Student: The target is a C40 family peptidase from Actinomyces sp. HMSC065F11: GLVVRVYADLGKPLNVRTAHQIITQAGTPIDQSALQPGDLIGFATPGSGHYHHIGIYAGKDPGGNRLMIHAPNVGGHVEQVPLDTAYWLGMQWQAVRI

The starting binder is a nanobody: EVQLVESGGGLVQAGGSLRLSCAASGFTVSSYTMYWYRQAPGKEREWVAAISSSGGTGYADSVKGRFTISRDNSKNTVYLQMNSLKPEDTAVYYCNVLLNPNGRPPKNYWGQGTQVTVSS

Co-folded model of the target and the binder:
Amino acid sequence: GLVVRVYADLGKPLNVRTAHQIITQAGTPIDQSALQPGDLIGFATPGSGHYHHIGIYAGKDPGGNRLMIHAPNVGGHVEQVPLDTAYWLGMQWQAVRI
Amino acid sequence: EVQLVESGGGLVQAGGSLRLSCAASGFTVSSYTMYWYRQAPGKEREWVAAISSSGGTGYADSVKGRFTISRDNSKNTVYLQMNSLKPEDTAVYYCNVLLNPNGRPPKNYWGQGTQVTVSS
């Protein structure tokens, strides 16, 4: 969805399509403290080992809060949300850079 | 080698407090989201709290307002301060991190756990 379309539009088409494939097969793993805008963030239900959701790191707001762009529903609206909230912290996540 | 070692568990009366510690080695705790989970007998392991690399914190609804996660980067250690304990908090408490050792795939690391028992 969103991530595949964004990278295709940037001229960097991905060979993989699912959140799980992107996080486990594409790009280079990035330490969570070293995020840069454009890095991809994948989320897994704790203990599952399966990444079912992905977003794009969007940098920090003026207050220093880390922001992520994602589409919460298939075919739905893209939104920008804070990354370090209880909802996302209740999942396990990893970052990759393409 | 990555290791997580929990301590600080024990028997406590309802209303009491405990502070759990998770000493980490083989990676830097401030570079990753660090988690506490717990597992009561006959139940699935459940998320309790997390602290992100930026210092953001999150809590399960059942512990919000009573538990506080924190870390001491100089000791490479994560803490769980548990106040106003209830019998339903009785569980083995686990420290957890998800890392990319030598690239891929990501791997979960768990400590051996520390038992918390809250008596009425």

Where do they meet?

Tutor: The structures and binding effects here are all computed, not measured. Numbering runs sequentially along each chain, without an antibody scheme. The binder's CDR1 lies against the target loop carrying D31, Q32 and S33, while CDR2 meets target R66 and D84. Framework W47 rests on target helix residues L89 and G90, and CDR3 reaches the target strand at Q92 and Q94. Each design is built on the best so far, which we call the reference.

Student: Explain what G58Y does to binding.

Tutor: It impairs predicted binding. In CDR2, G58 only grazes target A86 and L89, and with tyrosine there the binder has no reliable placement. There may be too little room for a ring beside that helix.

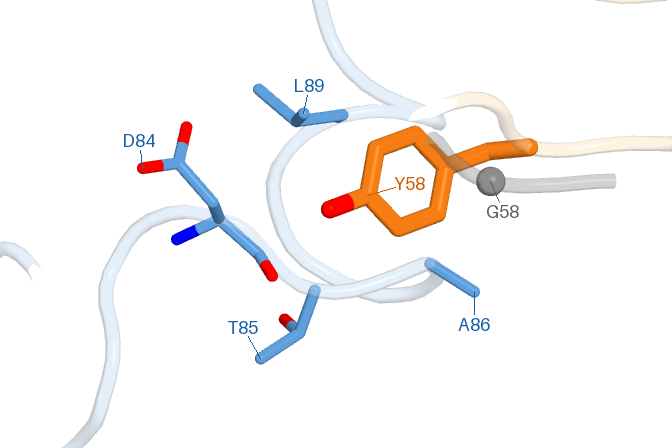
G58Y is shown near target D84, A86 and L89, with the old side chain gray, the new one orange and target residues blue. Each close-up shows one of several predicted models, with close polar atoms joined by dashes; the text goes by what most predictions agree on, which may be fewer bonds.

Student: Would Y35F, S53K and S54G together make it bind any differently?

Tutor: Yes, far more weakly, the prediction says. The substitutions remove the hydroxyls of binder Y35, S53 and S54, residues that hydrogen-bond to the target's M91 backbone, R66 and D84 respectively. No dependable complex emerges, and the blame cannot be divided among them.

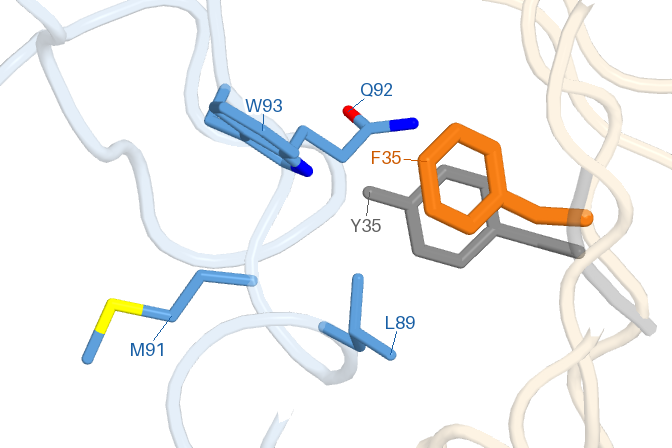
Y35F is shown with target L89, M91, Q92 and W93.

Student: Is it true, as a colleague guesses, that Y35M binds more poorly?

Tutor: Yes, it is predicted to bind far more poorly. In CDR1, Y35 lies against target M91 and Q92 and bonds to the M91 backbone. Flexible methionine has neither ring nor hydroxyl, a plausible cause, though its own contacts are uncertain.

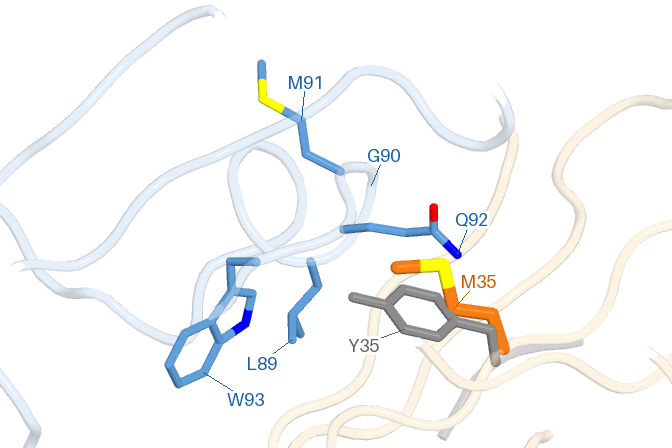
Y35M is shown with target residues L89 through W93.

Student: After S31T, Y32D and T33W, does binding go down?

Tutor: Yes, predicted binding drops steeply. In the reference, binder S31 pairs its backbone with target Q32 and S33, binder Y32 bonds to target D31, and binder T33 to target Q32 and W93. The variant cannot be placed with confidence. Repulsion between aspartates or crowding by tryptophan could each contribute.

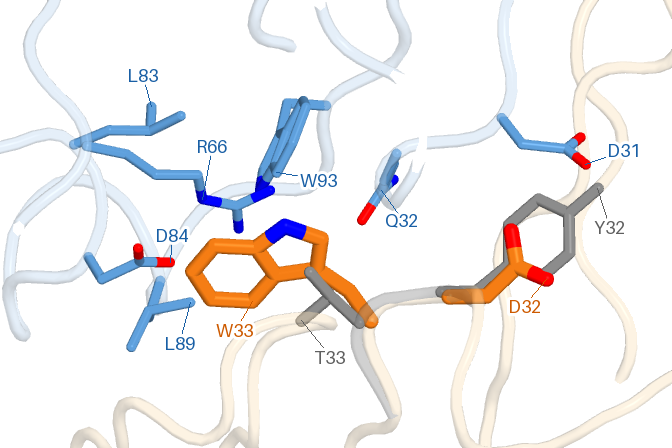
T33W and Y32D are laid onto the reference's pose near target D31, Q32, R66 and W93.

Student: Tag S53H as better, worse or tie.

Tutor: Worse, by a large computed margin. Binder S53 nestles against target S33 and hydrogen-bonds to target R66 and the Q32 backbone. A histidine ring may be too bulky there, but no trustworthy pose shows this.

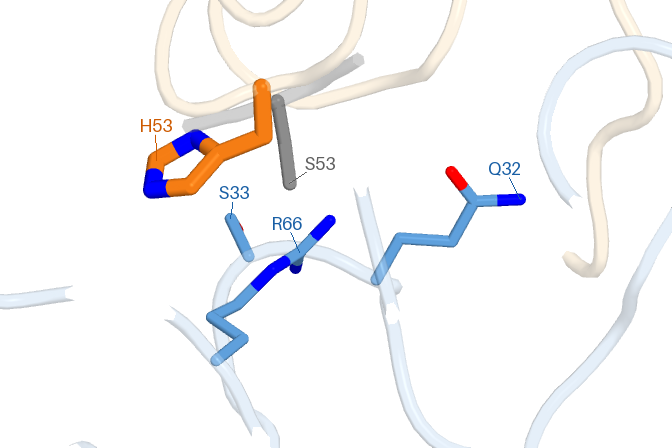
S53H is shown with target Q32, S33 and R66.

Student: Explain what S53T does to binding.

Tutor: It leaves predicted binding about unchanged, so the starting design remains the reference. Threonine keeps a hydroxyl and the bond to target R66, but now merely rests against target Q32 and S33. Nearby, binder S31 loses its backbone bond to target S33, and binder Y32 its packing against target Q32, apparently at little net cost.

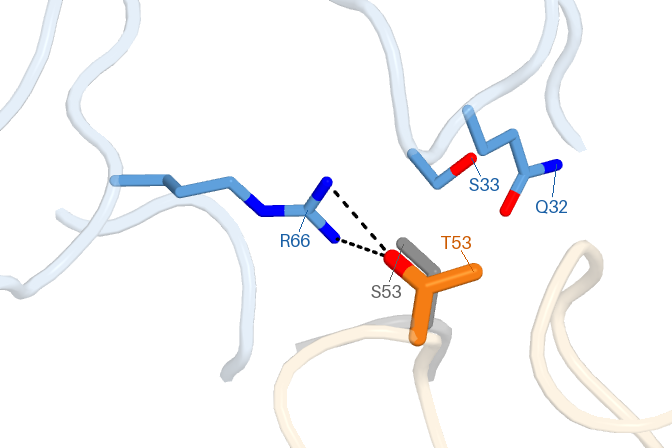
S53T is shown with target Q32, S33 and R66.

Student: Would S31R, Y35I and S53V together change binding?

Tutor: Yes, it is expected to be far weaker, with no clear docking arrangement. Isoleucine and valine cannot supply the side-chain hydrogen bonds that binder Y35 and S53 make to target M91 and R66. Arginine also adds bulk where binder S31 meets the target backbone. Their separate effects are unknown.

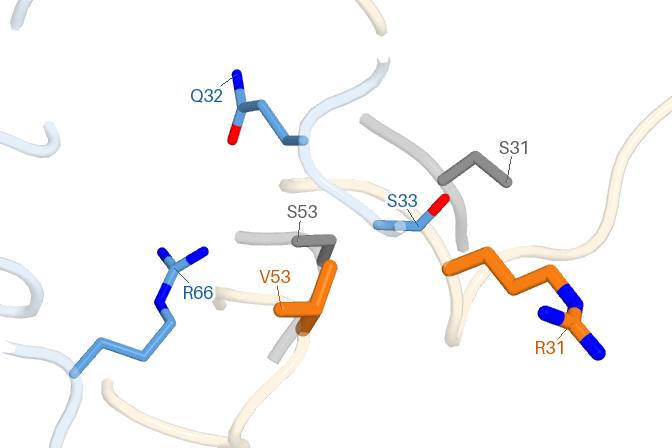
S53V and S31R are shown with target Q32, S33 and R66.

Student: Is it true, as a colleague guesses, that S53D binds more poorly?

Tutor: No, it is predicted to bind more strongly, and S53D enters the reference. Serine's hydrogen bond to target R66 becomes a salt bridge, and its bond to the target backbone moves from Q32 to S33. Since threonine ties and histidine fares badly, the position seems to suit a compact polar residue, preferably one complementing arginine's positive charge.

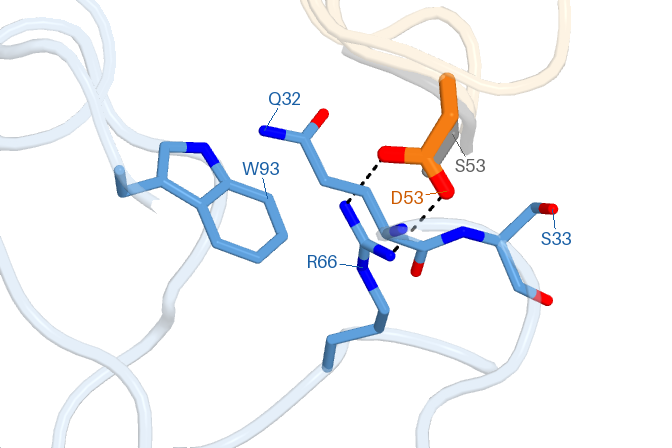
S53D is shown with target Q32, S33, R66 and W93.

Student: After P106N, does binding go down?

Tutor: Yes, computed binding falls. In CDR3, P106 sits against target Y51 and Q94. Asparagine hydrogen-bonds to Q94 but gives up the Y51 packing, and binder N100 loses its own bond to Q94. The new bond may simply replace an old one, leaving the loss of proline's packing and rigidity unpaid.

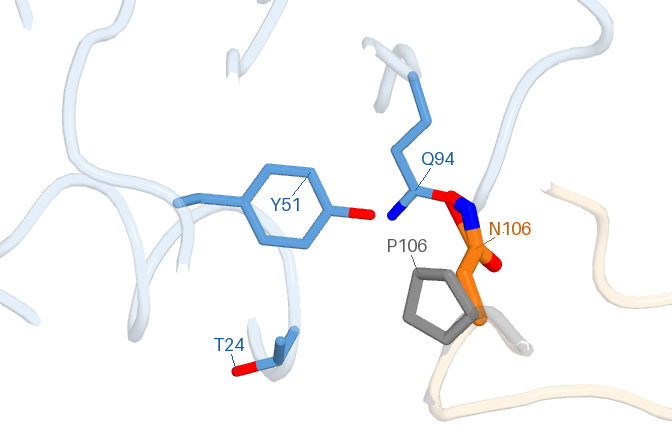
P106N is shown with target T24, Y51 and Q94.

Student: Tag S52A as better, worse or tie.

Tutor: Better in the prediction, so the reference now carries S52A and S53D. Binder S52 hydrogen-bonds to target D84, whereas alanine only brushes target R66, D84 and L89. The contacts do not explain the gain. Perhaps that bond does not repay the cost of stripping water from the hydroxyl.

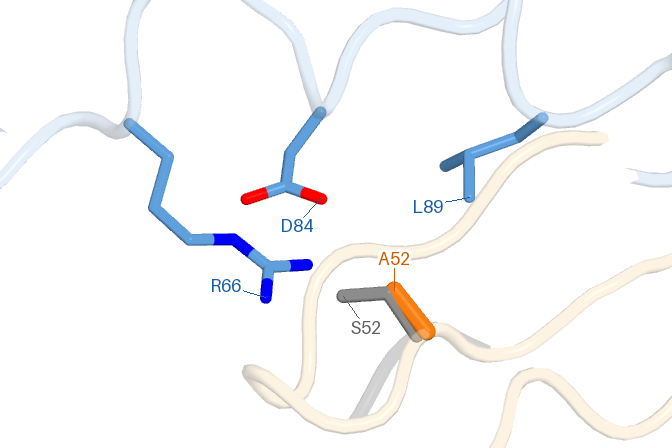
S52A is shown with target R66, D84 and L89.

Student: Explain what P106N does on this new reference.

Tutor: It greatly impairs modelled binding. Asparagine still touches target Q94 and trades proline's packing against target Y51 for a hydrogen bond. Binder W47 gains contact with target L89, while binder S31 loses its backbone bond to target S33. These shifts do not readily account for so large a drop.

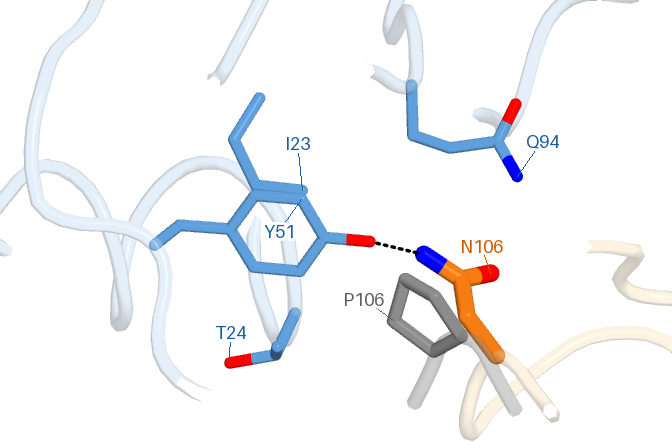
P106N is shown with target I23, T24, Y51 and Q94.

Student: Would T33L bind any differently from the reference?

Tutor: Yes, far more weakly by prediction, and without a credible pose. Binder T33 holds target Q32 through both backbone and side-chain hydrogen bonds. Leucine is larger and has no polar group, so it probably suits that spot poorly.

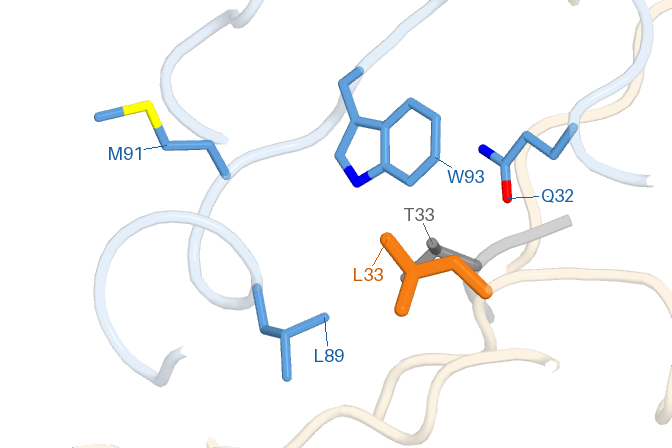
T33L is shown with target Q32, L89, M91 and W93.

Student: Is it true, as a colleague guesses, that N100S binds more poorly?

Tutor: Yes, its computed binding is far poorer. Either residue touches target P29, but binder L98 loses its packing and backbone bond with target Q94, and binder S31 its backbone bond with target S33. In this setting, asparagine may help hold CDR3 against the strand.

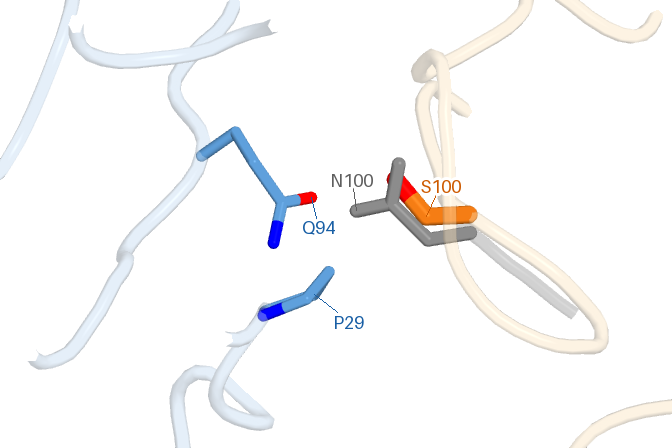
N100S is shown with target P29 and Q94.

Student: After T33N, S54T and N100S, does binding go down?

Tutor: Yes, it is predicted to fall sharply. The original residues meet target Q32, D84 and P29 respectively, so every CDR is altered at once. The new contacts cannot be read reliably, and no single substitution can be blamed.

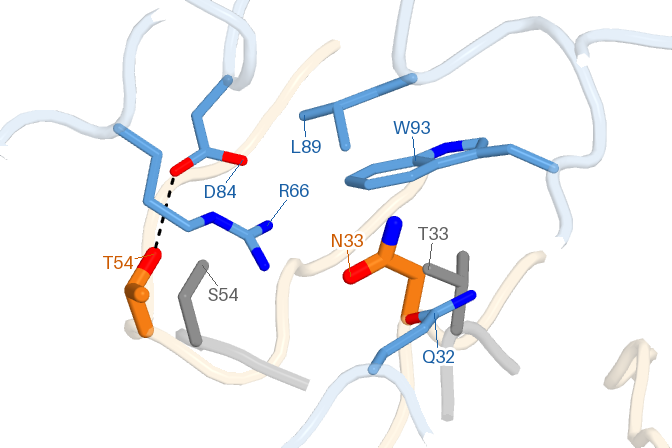
T33N and S54T are shown with target Q32, R66, D84 and W93.

Student: Tag the design with Y32G, R104L and P106I as better, worse or tie.

Tutor: Far worse, as modelled, with no settled pose. In the reference, binder Y32 bonds to target D31, binder R104 to the target backbone at I23, A26 and G27, and binder P106 leans on target Y51 and Q94. Glycine and leucine cannot make those side-chain bonds, and isoleucine may loosen the loop. Any of these could matter.

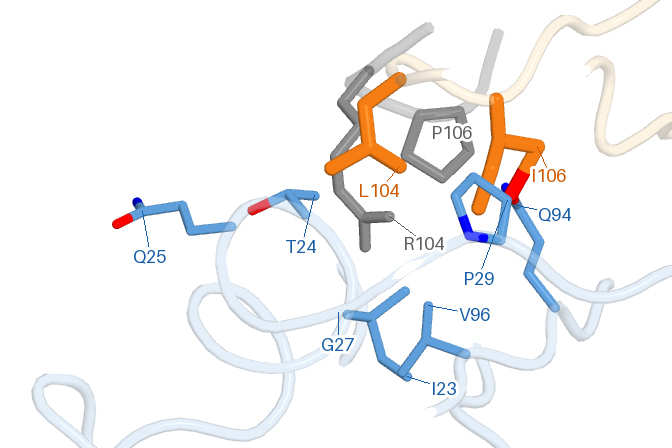
R104L and P106I are shown with target I23, T24, G27, P29 and Q94.

Student: Explain what S54T does to binding.

Tutor: It weakens predicted binding. Threonine preserves the hydrogen bond to target D84 and adds packing against target R66. Binder W47 gains contact with target L89, but binder S31 loses its backbone bond to target S33. The extra methyl may nudge the binder into a less favorable seat.

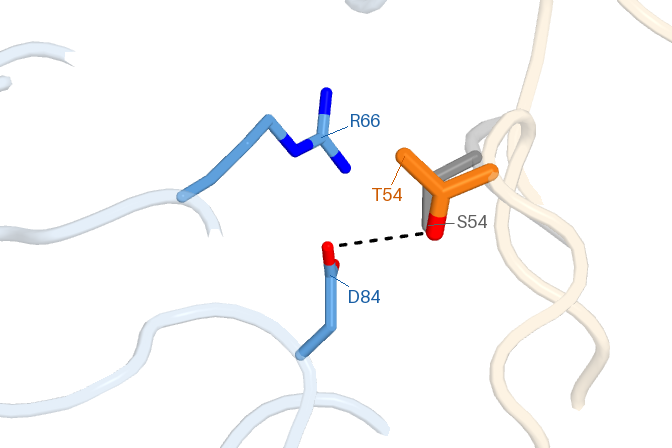
S54T is shown with target R66 and D84.

Student: Would T33N alone bind any differently?

Tutor: Yes, it is expected to bind far more weakly. Asparagine could in principle replace threonine's hydrogen bonds to target Q32, yet no convincing complex forms. Polarity alone seems insufficient in this reference.

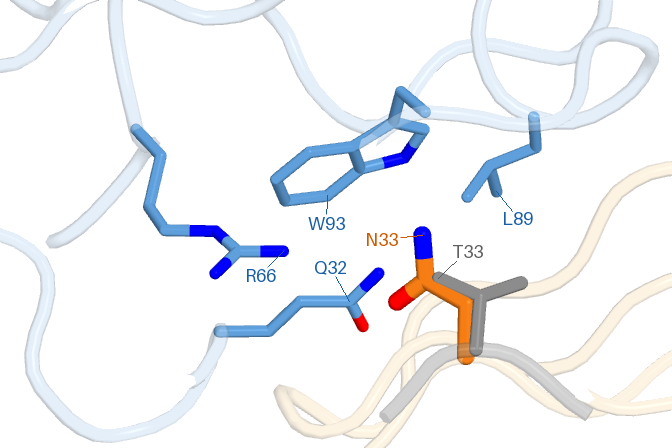
T33N is shown with target Q32, R66, L89 and W93.

Student: Is it true, as a colleague guesses, that the design with T33N, N100S and P106N binds more poorly?

Tutor: No, it is predicted to bind more strongly, and all three join the reference. Binder N33 keeps threonine's bonds to target Q32 and adds one to target R66. Binder residue 100 moves from target P29 to target D31, making a backbone hydrogen bond. Binder residue 106 leaves target Y51 and bonds to the target's W93 backbone and, through its own backbone, to Q94.

Elsewhere, binder Y35 switches from target M91 to W93, binder Y37 bonds to target Q92, and binder W47 reaches target A86, while binder S31 loses its backbone bond to target S33. Each substitution alone is far worse on the same reference, so the gain belongs to the combination, probably through a reseating of the interface.

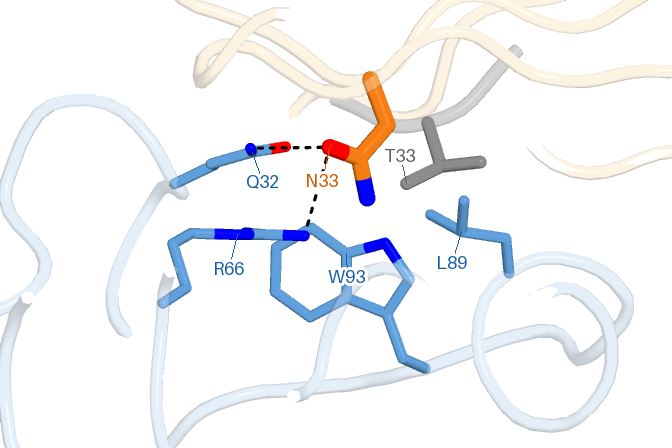
T33N is shown with target Q32, R66, L89 and W93.

Student: After S31E, G56H and G58K, does binding go down?

Tutor: Yes, computed binding falls a long way, and the pose becomes uncertain. Binder S31 only skims target Q32 and S33, while the glycines lie lightly near target D84, A86 and L89. Larger residues might crowd the helix or distort CDR2, in keeping with G58Y, but this design isolates none of them.

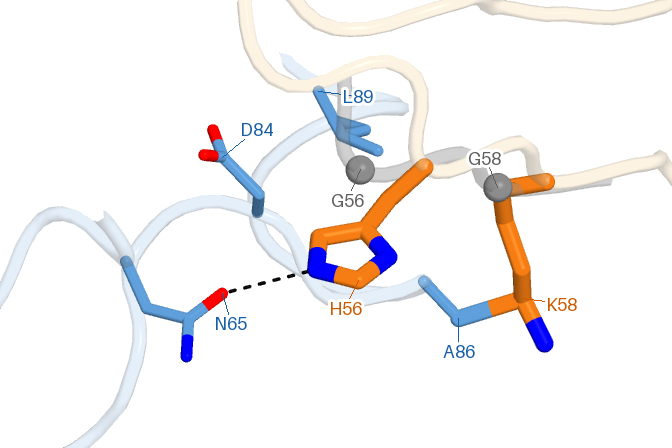
G56H and G58K are shown with target N65, D84, A86 and L89.

Student: Which design is best overall?

Tutor: The one carrying T33N, S52A, S53D, N100S and P106N, which has a confidently modelled interface and is predicted to bind far better than the start: EVQLVESGGGLVQAGGSLRLSCAASGFTVSSYNMYWYRQAPGKEREWVAAIADSGGTGYADSVKGRFTISRDNSKNTVYLQMNSLKPEDTAVYYCNVLLSPNGRPNKNYWGQGTQVTVSS

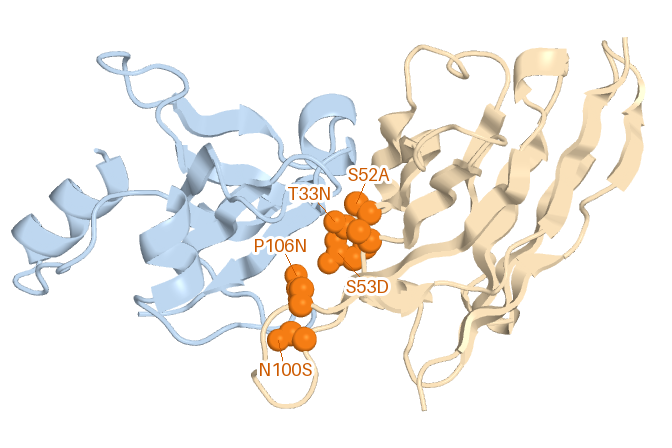
The final complex is shown with the target pale blue, the binder pale orange and the side chains that differ from the start as orange spheres.

Student: What does this target want from a binder?

Tutor: The predictions favor a compact CDR2 facing target R66 and D84: aspartate at 53 for the salt bridge, alanine at 52 against D84, and serine at 54 to hydrogen-bond with it. Binder W47 and A50 supply nonpolar cover for target L89.

Along the target's D31 and Q32, they favor hydrogen bonding from binder Y32, N33 and S100. The target strand from Q92 to Q94 takes hydrogen bonds from binder Y35, Y37, N106 and N108, with packing from binder L98. Binder N33, S100 and N106 are favored as a set, so avoid introducing them singly.

The predictions also discourage methionine at binder position 35, leucine at 33, histidine at 53, threonine at 54 and tyrosine at 58. Overall, they favor small residues and complementary charge in CDR2, and polar substitutions in CDR1 and CDR3 that are judged together.